A flat, charged surface offers a binder little to grip. The site on this target, a DUF5615 domain-containing protein from a Chloroflexota bacterium, combines an arginine-rich strand with a neighboring helix and loop. A binder must shield its nonpolar patches without stranding charges or backbone groups away from water.

Target sequence: MARFLVDGNMPAGTAPVLRSLGHDASDVRELAMSNSDDDEIFRLCHAETRTIVTRDRDFGELVIGQPSHPGVVLLRVGGLRSAAIIDRLVEALTSLEEPPISYSGRIVVIERTRVRIRTA

The starting design is an 82-residue minibinder: QPKTFDLKVKAKNGNDPSDYVMELNDIPEMVLVIDEDGNLVLEFQKDQVPGADLSILEIGKSYVFYLYEEQGNIDVYIIRKQ

Predicted complex (target, then binder):
Amino acid sequence: MARFLVDGNMPAGTAPVLRSLGHDASDVRELAMSNSDDDEIFRLCHAETRTIVTRDRDFGELVIGQPSHPGVVLLRVGGLRSAAIIDRLVEALTSLEEPPISYSGRIVVIERTRVRIRTA
Amino acid sequence: QPKTFDLKVKAKNGNDPSDYVMELNDIPEMVLVIDEDGNLVLEFQKDQVPGADLSILEIGKSYVFYLYEEQGNIDVYIIRKQ
């Protein structure tokens, strides 16, 4: 089980699906933060120790020089429809459960056919 | 620059299960192979990766390959042995 914050650029069904799988997932839209800037969203991730799930590459830049950040899951799966984006996210996260990885201090880049895990 | 491995697993000589090999663009520091039940079934250090023997892997099953490089970077592939 992991703790996520889902960015507003993800499909609306993302957090409910992650919760159905046993994750502690919140969506910025559920928190009335749909218009919040990236710094504000990132501050909440820190305060609540939540890994951000996003399609915005700029979150990778926000964690540069921040070794204690709670992690970034970045989807680079352009061309997929919303349901396929959620399916790919679930598939990728499941592949990282055995052996389990720590998201803390890492950028997890989900591509269509692979996952790339990088330490910031 | 992060390495790109572009892992493929294929039969070297047709469909012989004993001839399946990893094709890689570069050699990772370590490869772990995890089966569908989450068990570690193979581990190769860098010097063992070229020509690594995949014959224990079963035809028609899927495996998760973890390719480690220095500094903790990891590429993860889901591979079905066919």

All structures and binding changes here are computed from modelled interfaces, not measured. The model cannot place the starting design on the target with confidence. Each candidate is built from the best design so far and compared with it, and substitutions always refer to the binder.

## Candidate 1

V76→Y, in strand 6, is predicted to bind worse. A large phenol replaces a compact side chain, but neither version docks reliably, so no contact explains the difference.

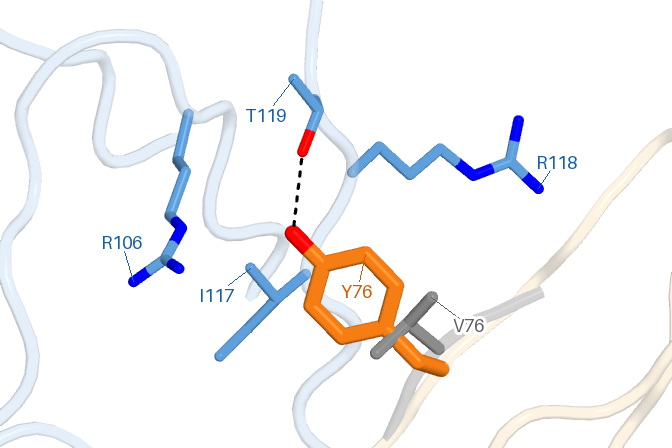
V76→Y near target R106, I117, R118 and T119, with the old binder overlaid on the new pose; in close-ups, old side chains are gray, new ones orange and target residues blue. The close-ups each come from a single predicted structure, whose polar contacts are dashed; some don't hold up in repeat predictions, and the text doesn't count them.

## Candidate 2

G38→R/G72→R/V76→H is computed to be unfavorable. Arginines replace flexible glycines in a loop and strand 6, while position 76 turns polar. Placement remains uncertain, and the effects cannot be separated.

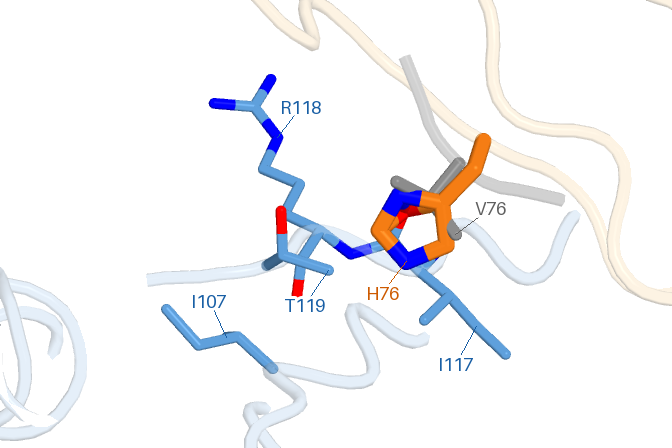
V76→H near target I107, I117, R118 and T119, with the old binder overlaid on the new pose.

## Candidate 3

With G38→N/Q71→H/N73→E comes a predicted loss. Two loop positions change and strand 6 gains an acid. That charge could in principle complement an arginine, but no dependable interface emerges.

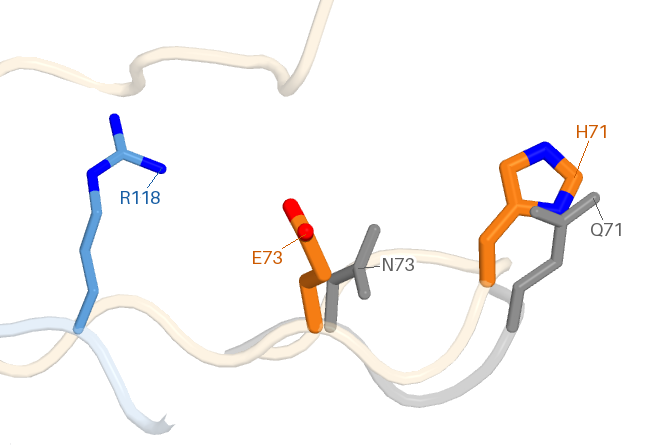
N73→E and Q71→H near target R118, with the old binder overlaid on the new pose.

## Candidate 4

Y66→N/I74→F is expected to reduce affinity. Strand 5 gives up an aromatic ring and strand 6 acquires one. The binding geometry is too uncertain to say which matters.

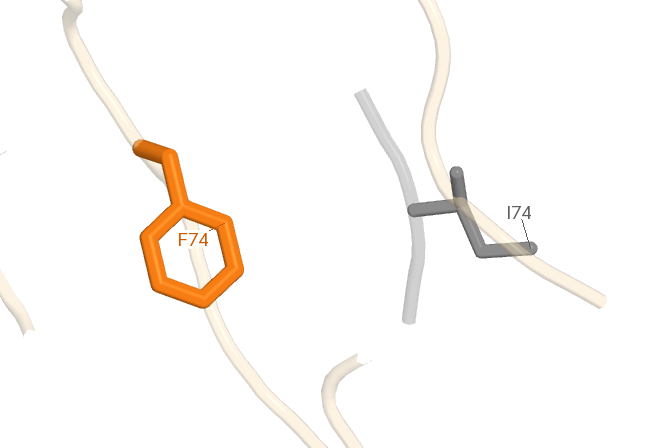
I74→F, with the old binder overlaid on the new pose and no target residue close enough to draw.

## Candidate 5

The candidate carrying K3→E/I74→E/D75→Q is expected to be a weaker binder. It reverses a charge in the N-terminal loop and moves an acid along strand 6, displacing a hydrophobic side chain. Docking stays unresolved.

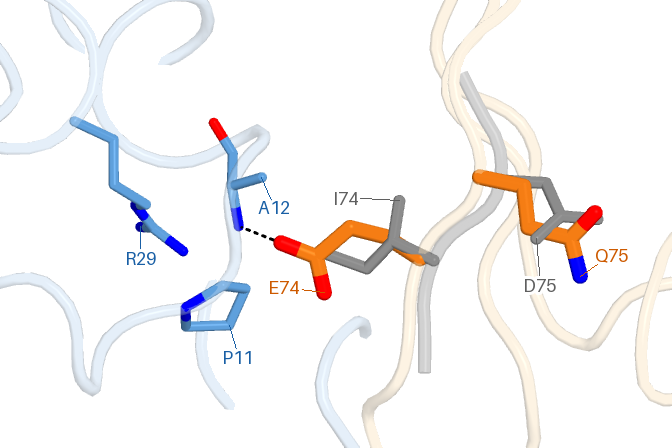
I74→E and D75→Q near target P11, A12 and R29, with the old binder overlaid on the new pose.

## Candidate 6

I34→T, in strand 3, gives a predicted loss. Threonine keeps isoleucine's branching but is smaller and more polar. There are no trustworthy contacts to explain the result.

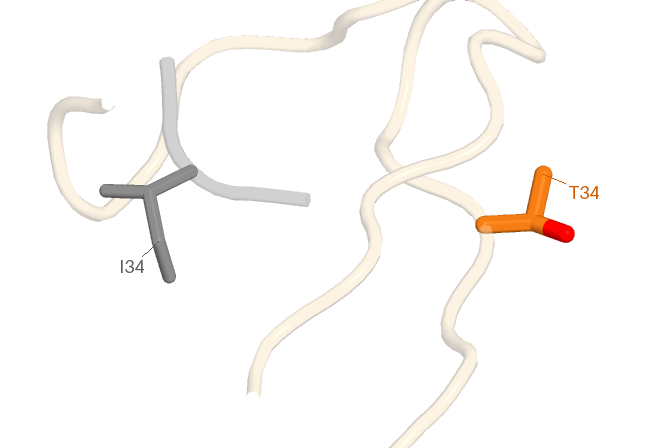
I34→T, with the old binder overlaid on the new pose and no target residue within drawing range.

## Candidate 7

V64→Q/I74→Q/Y77→D is predicted to bind worse. Polar groups replace largely nonpolar ones on strands 5 and 6. Less surface is presumably available for hydrophobic burial, though no reliable complex supports that inference.

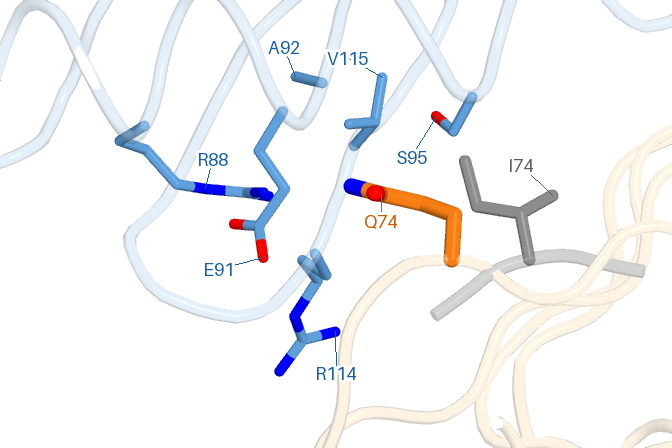
I74→Q near target R88, E91, A92, S95, R114 and V115, with the old binder overlaid on the new pose.

## Candidate 8

G72→A/I78→G is computed to be unfavorable. Strand 6 gains a methyl group at one position and loses an entire side chain at another. The binder still finds no definite seat, and the starting design stands.

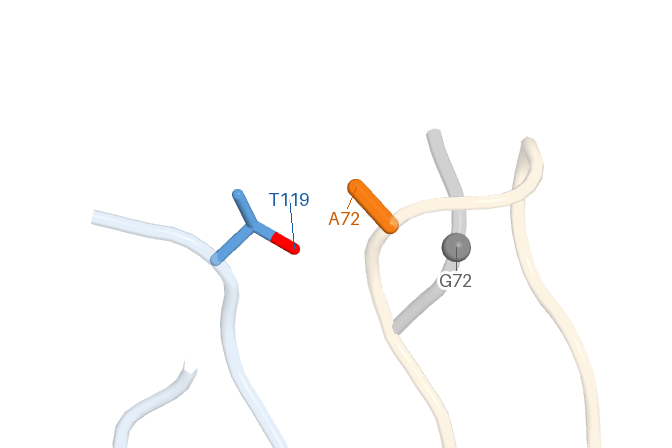
G72→A near target T119.

## Candidate 9

K81→R, near the end of strand 6, brings a large predicted gain. The model now places the binder confidently, yet R81 makes no persistent contact with the target. The positive charge is conserved and the contacts do not explain the gain, so any effect is presumably indirect. R81 is carried forward.

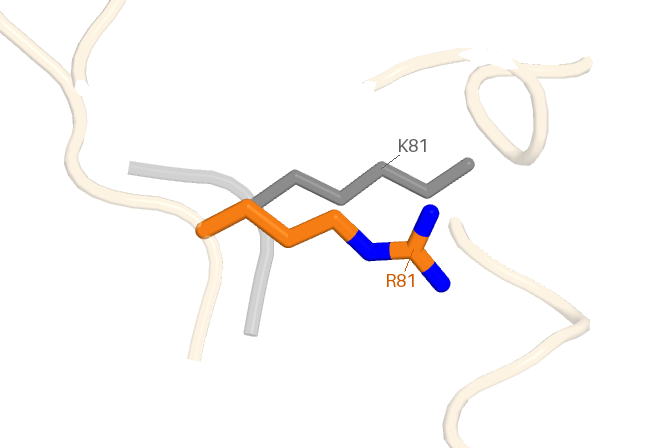
K81→R, with no target residue close enough to draw.

## Candidate 10

I78→V, in strand 6, is expected to reduce affinity. I78 rests against E91 and S95 of the target helix, whereas valine, one carbon shorter, only grazes S95. Hydrogen bonds also disappear from binder K3 and T4 to target R118, and from binder Y66 to the target E98 backbone. Isoleucine's reach may help seat the wider interface.

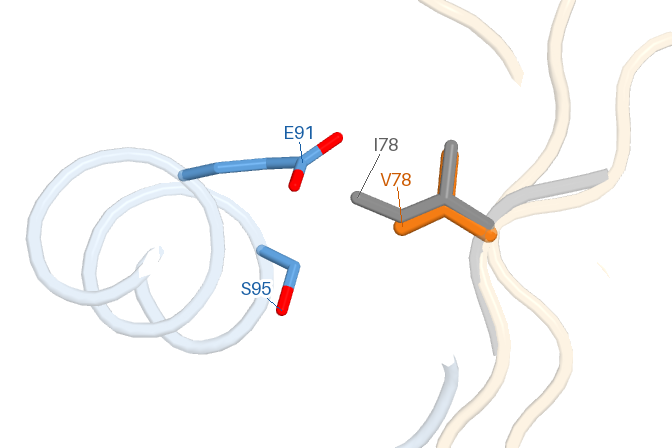
I78→V beside target E91 and S95.

## Candidate 11

For V76→T, the predicted loss is large. V76 nestles against target L96 and shares a backbone hydrogen bond with target V115; with threonine, reliable docking vanishes. The two side chains are almost the same shape, so the likely cost is a hydroxyl in a nonpolar environment. The earlier tyrosine and histidine also brought polar groups here.

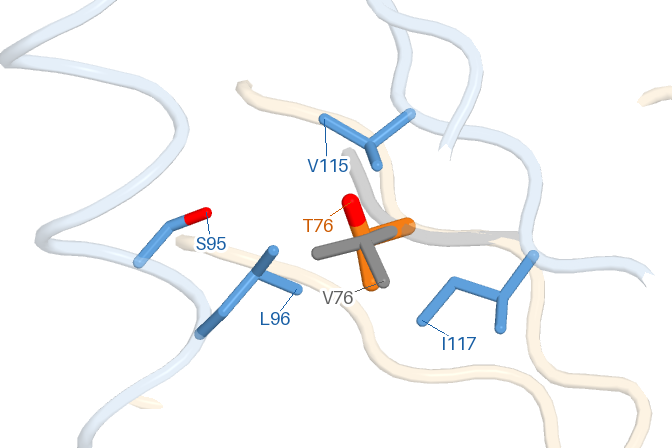
V76→T among target S95, L96, V115 and I117.

## Candidate 12

I59→R/Y66→W is predicted to bind much better. On strand 5, Y66 hydrogen-bonds to the backbone of target S95 and E98 and leans on E98 and P99. W66 gives up those bonds but spreads across L96, E98, P99 and I101, while binder T4 gains contact with target R116.

Loop position 59 has no lasting target contact in either form. The broad indole covering a nonpolar patch is therefore the likelier cause, although it is not tested alone. Both substitutions are kept.

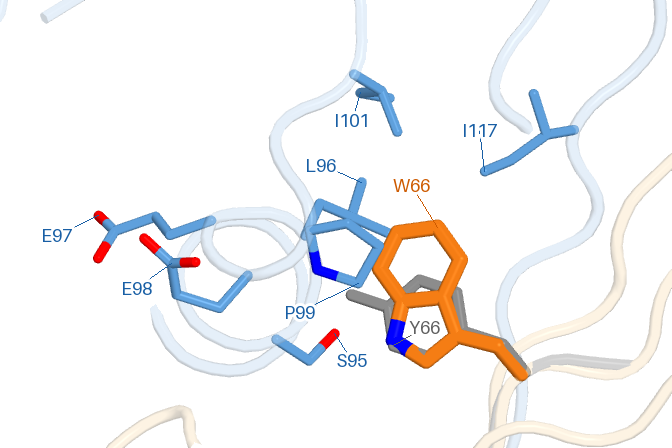
Y66→W beside target S95, L96, E98, P99 and I101.

## Candidate 13

V64→Q/Y77→S is expected to be a far weaker binder. V64, on strand 5, touches target S95, and Y77, on strand 6, lies against target R114. After the change, the binder has no dependable placement. Serine cannot offer arginine a flat ring, but the polar glutamine may contribute too.

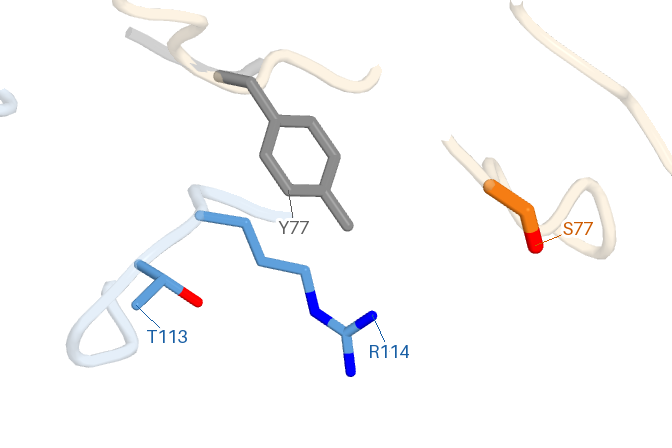
Y77→S near target T113 and R114, with the variant overlaid on the earlier pose.

## Candidate 14

N73→E, in strand 6, is computed to be unfavorable. Glutamate preserves asparagine's contact with target R118 and adds a salt bridge, so the contacts alone do not explain the loss. Perhaps the ion pair fails to repay the cost of taking water away from the charges.

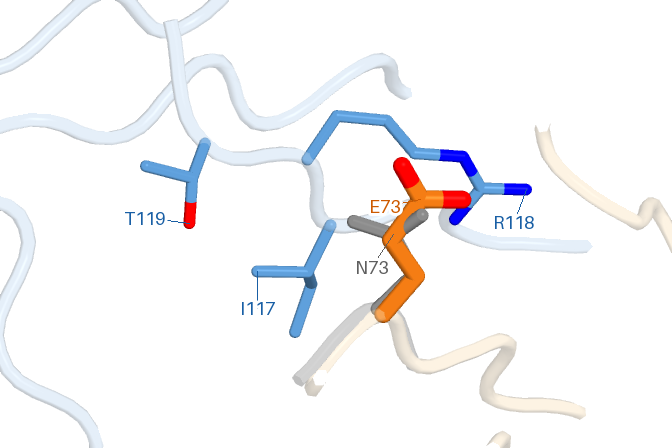
N73→E beside target I117, R118 and T119.

## Candidate 15

A large predicted loss follows Y77→D/I78→V. These strand 6 neighbors previously met target R114 and the helix at E91 and S95, and the pose now becomes unreliable. Valine was already unfavorable alone; the steeper loss suggests that an acid is no replacement for the tyrosine ring.

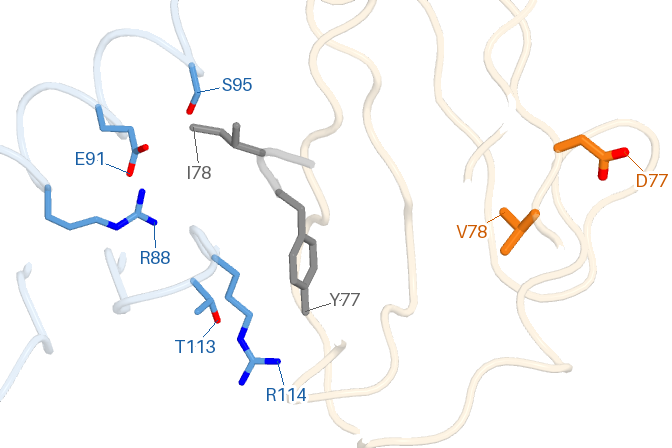
Y77→D/I78→V near target R88, E91, S95, T113 and R114, with the variant overlaid on the earlier pose.

## Candidate 16

P2→I/F5→W/I74→V is predicted to bind much worse. In the N-terminal loop, P2 touches target R118 and the F5 backbone bonds to target R114. On strand 6, I74 lies against target I117 and makes backbone hydrogen bonds to I117 and R118. The variant no longer docks convincingly, and any of the three changes could be responsible.

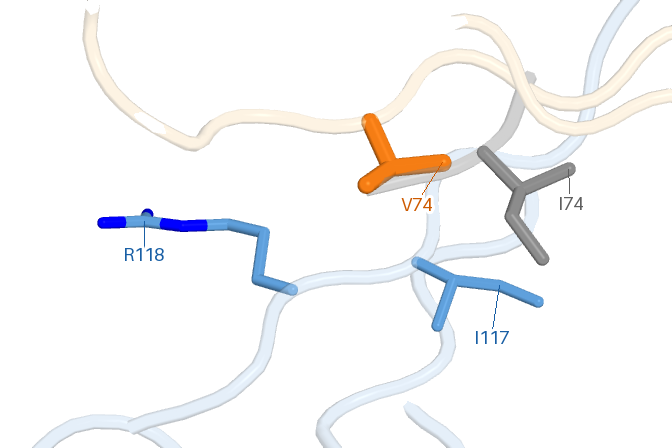
I74→V beside target I117 and R118.

## Candidate 17

K10→F/D19→S/E69→D is expected to enhance affinity. These positions, in strand 1, a loop and strand 5, make no sustained target contact before or after. Elsewhere, binder D75 comes against target R114 and binder T4 leaves target R116. An indirect adjustment is plausible, but no single substitution can be credited. All three are carried forward.

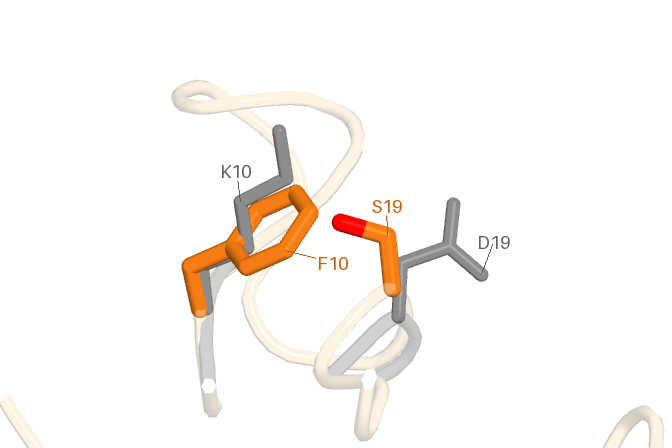
K10→F and D19→S, with no target residue near enough to draw.

## Candidate 18

T4→Q/N73→V/I74→W is computed to be strongly unfavorable. It alters three neighbors of target R118: T4 in the N-terminal loop hydrogen-bonds to it, N73 touches it, and I74 bonds to it through the backbone. Confidence in the pose collapses. Tryptophan may crowd the paired strands, though losing the polar partners could matter as much.

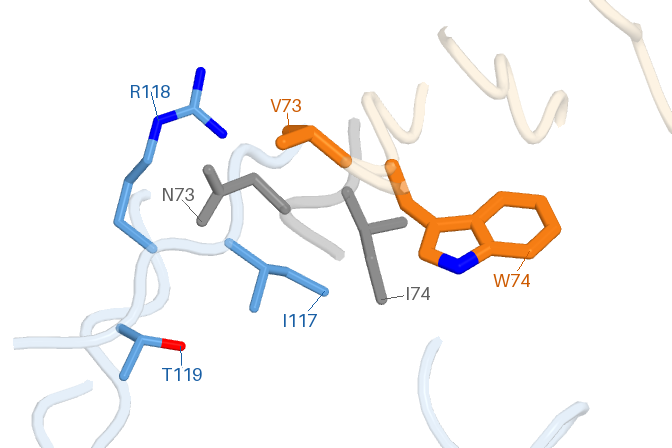
I74→W and N73→V beside target I117, R118 and T119.

## Candidate 19

L32→I/I74→L/Y77→R is expected to reduce affinity sharply. L32, in strand 3, has no stable target contact, while I74 and Y77 meet target I117 and R114. The model can no longer place the binder securely. Leucine changes the branching at 74, and arginine at 77 may repel R114, but neither effect is isolated.

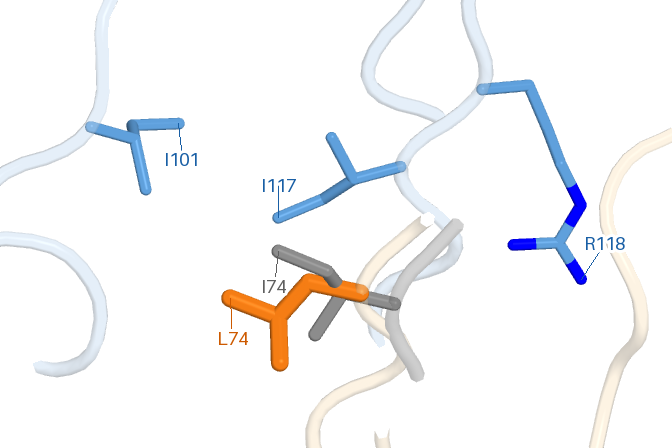
I74→L near target I101, I117 and R118, with the variant overlaid on the earlier pose.

## What the predictions favor

The best design overall is candidate 17, carrying K10→F/D19→S/I59→R/Y66→W/E69→D/K81→R. It has a confidently modelled interface and is predicted to bind far better than the start.

Its sequence is: QPKTFDLKVFAKNGNDPSSYVMELNDIPEMVLVIDEDGNLVLEFQKDQVPGADLSILERGKSYVFWLYDEQGNIDVYIIRRQ

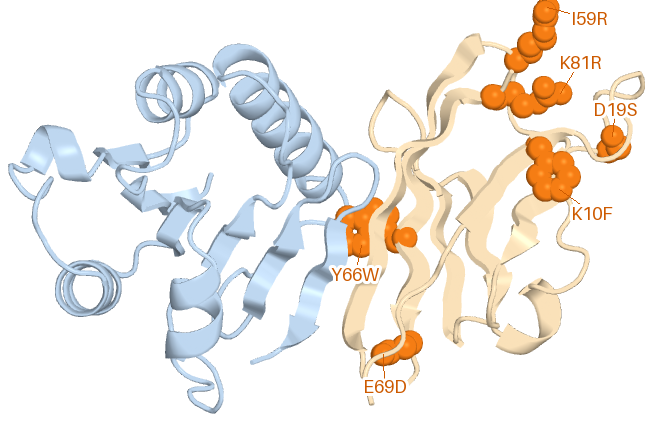
The whole final complex, with the target pale blue, the binder pale orange and side chains that differ from the start as orange spheres.

The predictions favor strand pairing, with the backbones of binder I74 and V76 bonded to target I117 and V115. Nonpolar side chains surround this seam: I74 against target I117, V76 against L96, and I78 and V64 against the helix. A broad aromatic at binder position 66 covers target L96, P99 and I101, with binder I34 also touching P99.

The target's arginines take mixed partners. R114 meets the ring of binder Y77, a salt bridge from D6 and the F5 backbone. R118 meets a salt bridge from binder D75, hydrogen bonds from T4 and the K3 backbone, and contacts from P2 and N73. Binder R81 is worth keeping, though its predicted benefit is unexplained.

The clearest things to avoid are polarity at binder position 76, a shorter side chain at 78 and glutamate at 73. Every replacement of I74 or Y77 also accompanies a predicted loss, although always alongside other substitutions. Overall, the predictions favor a closely fitted nonpolar surface beside the paired strands over extra charges facing the arginines.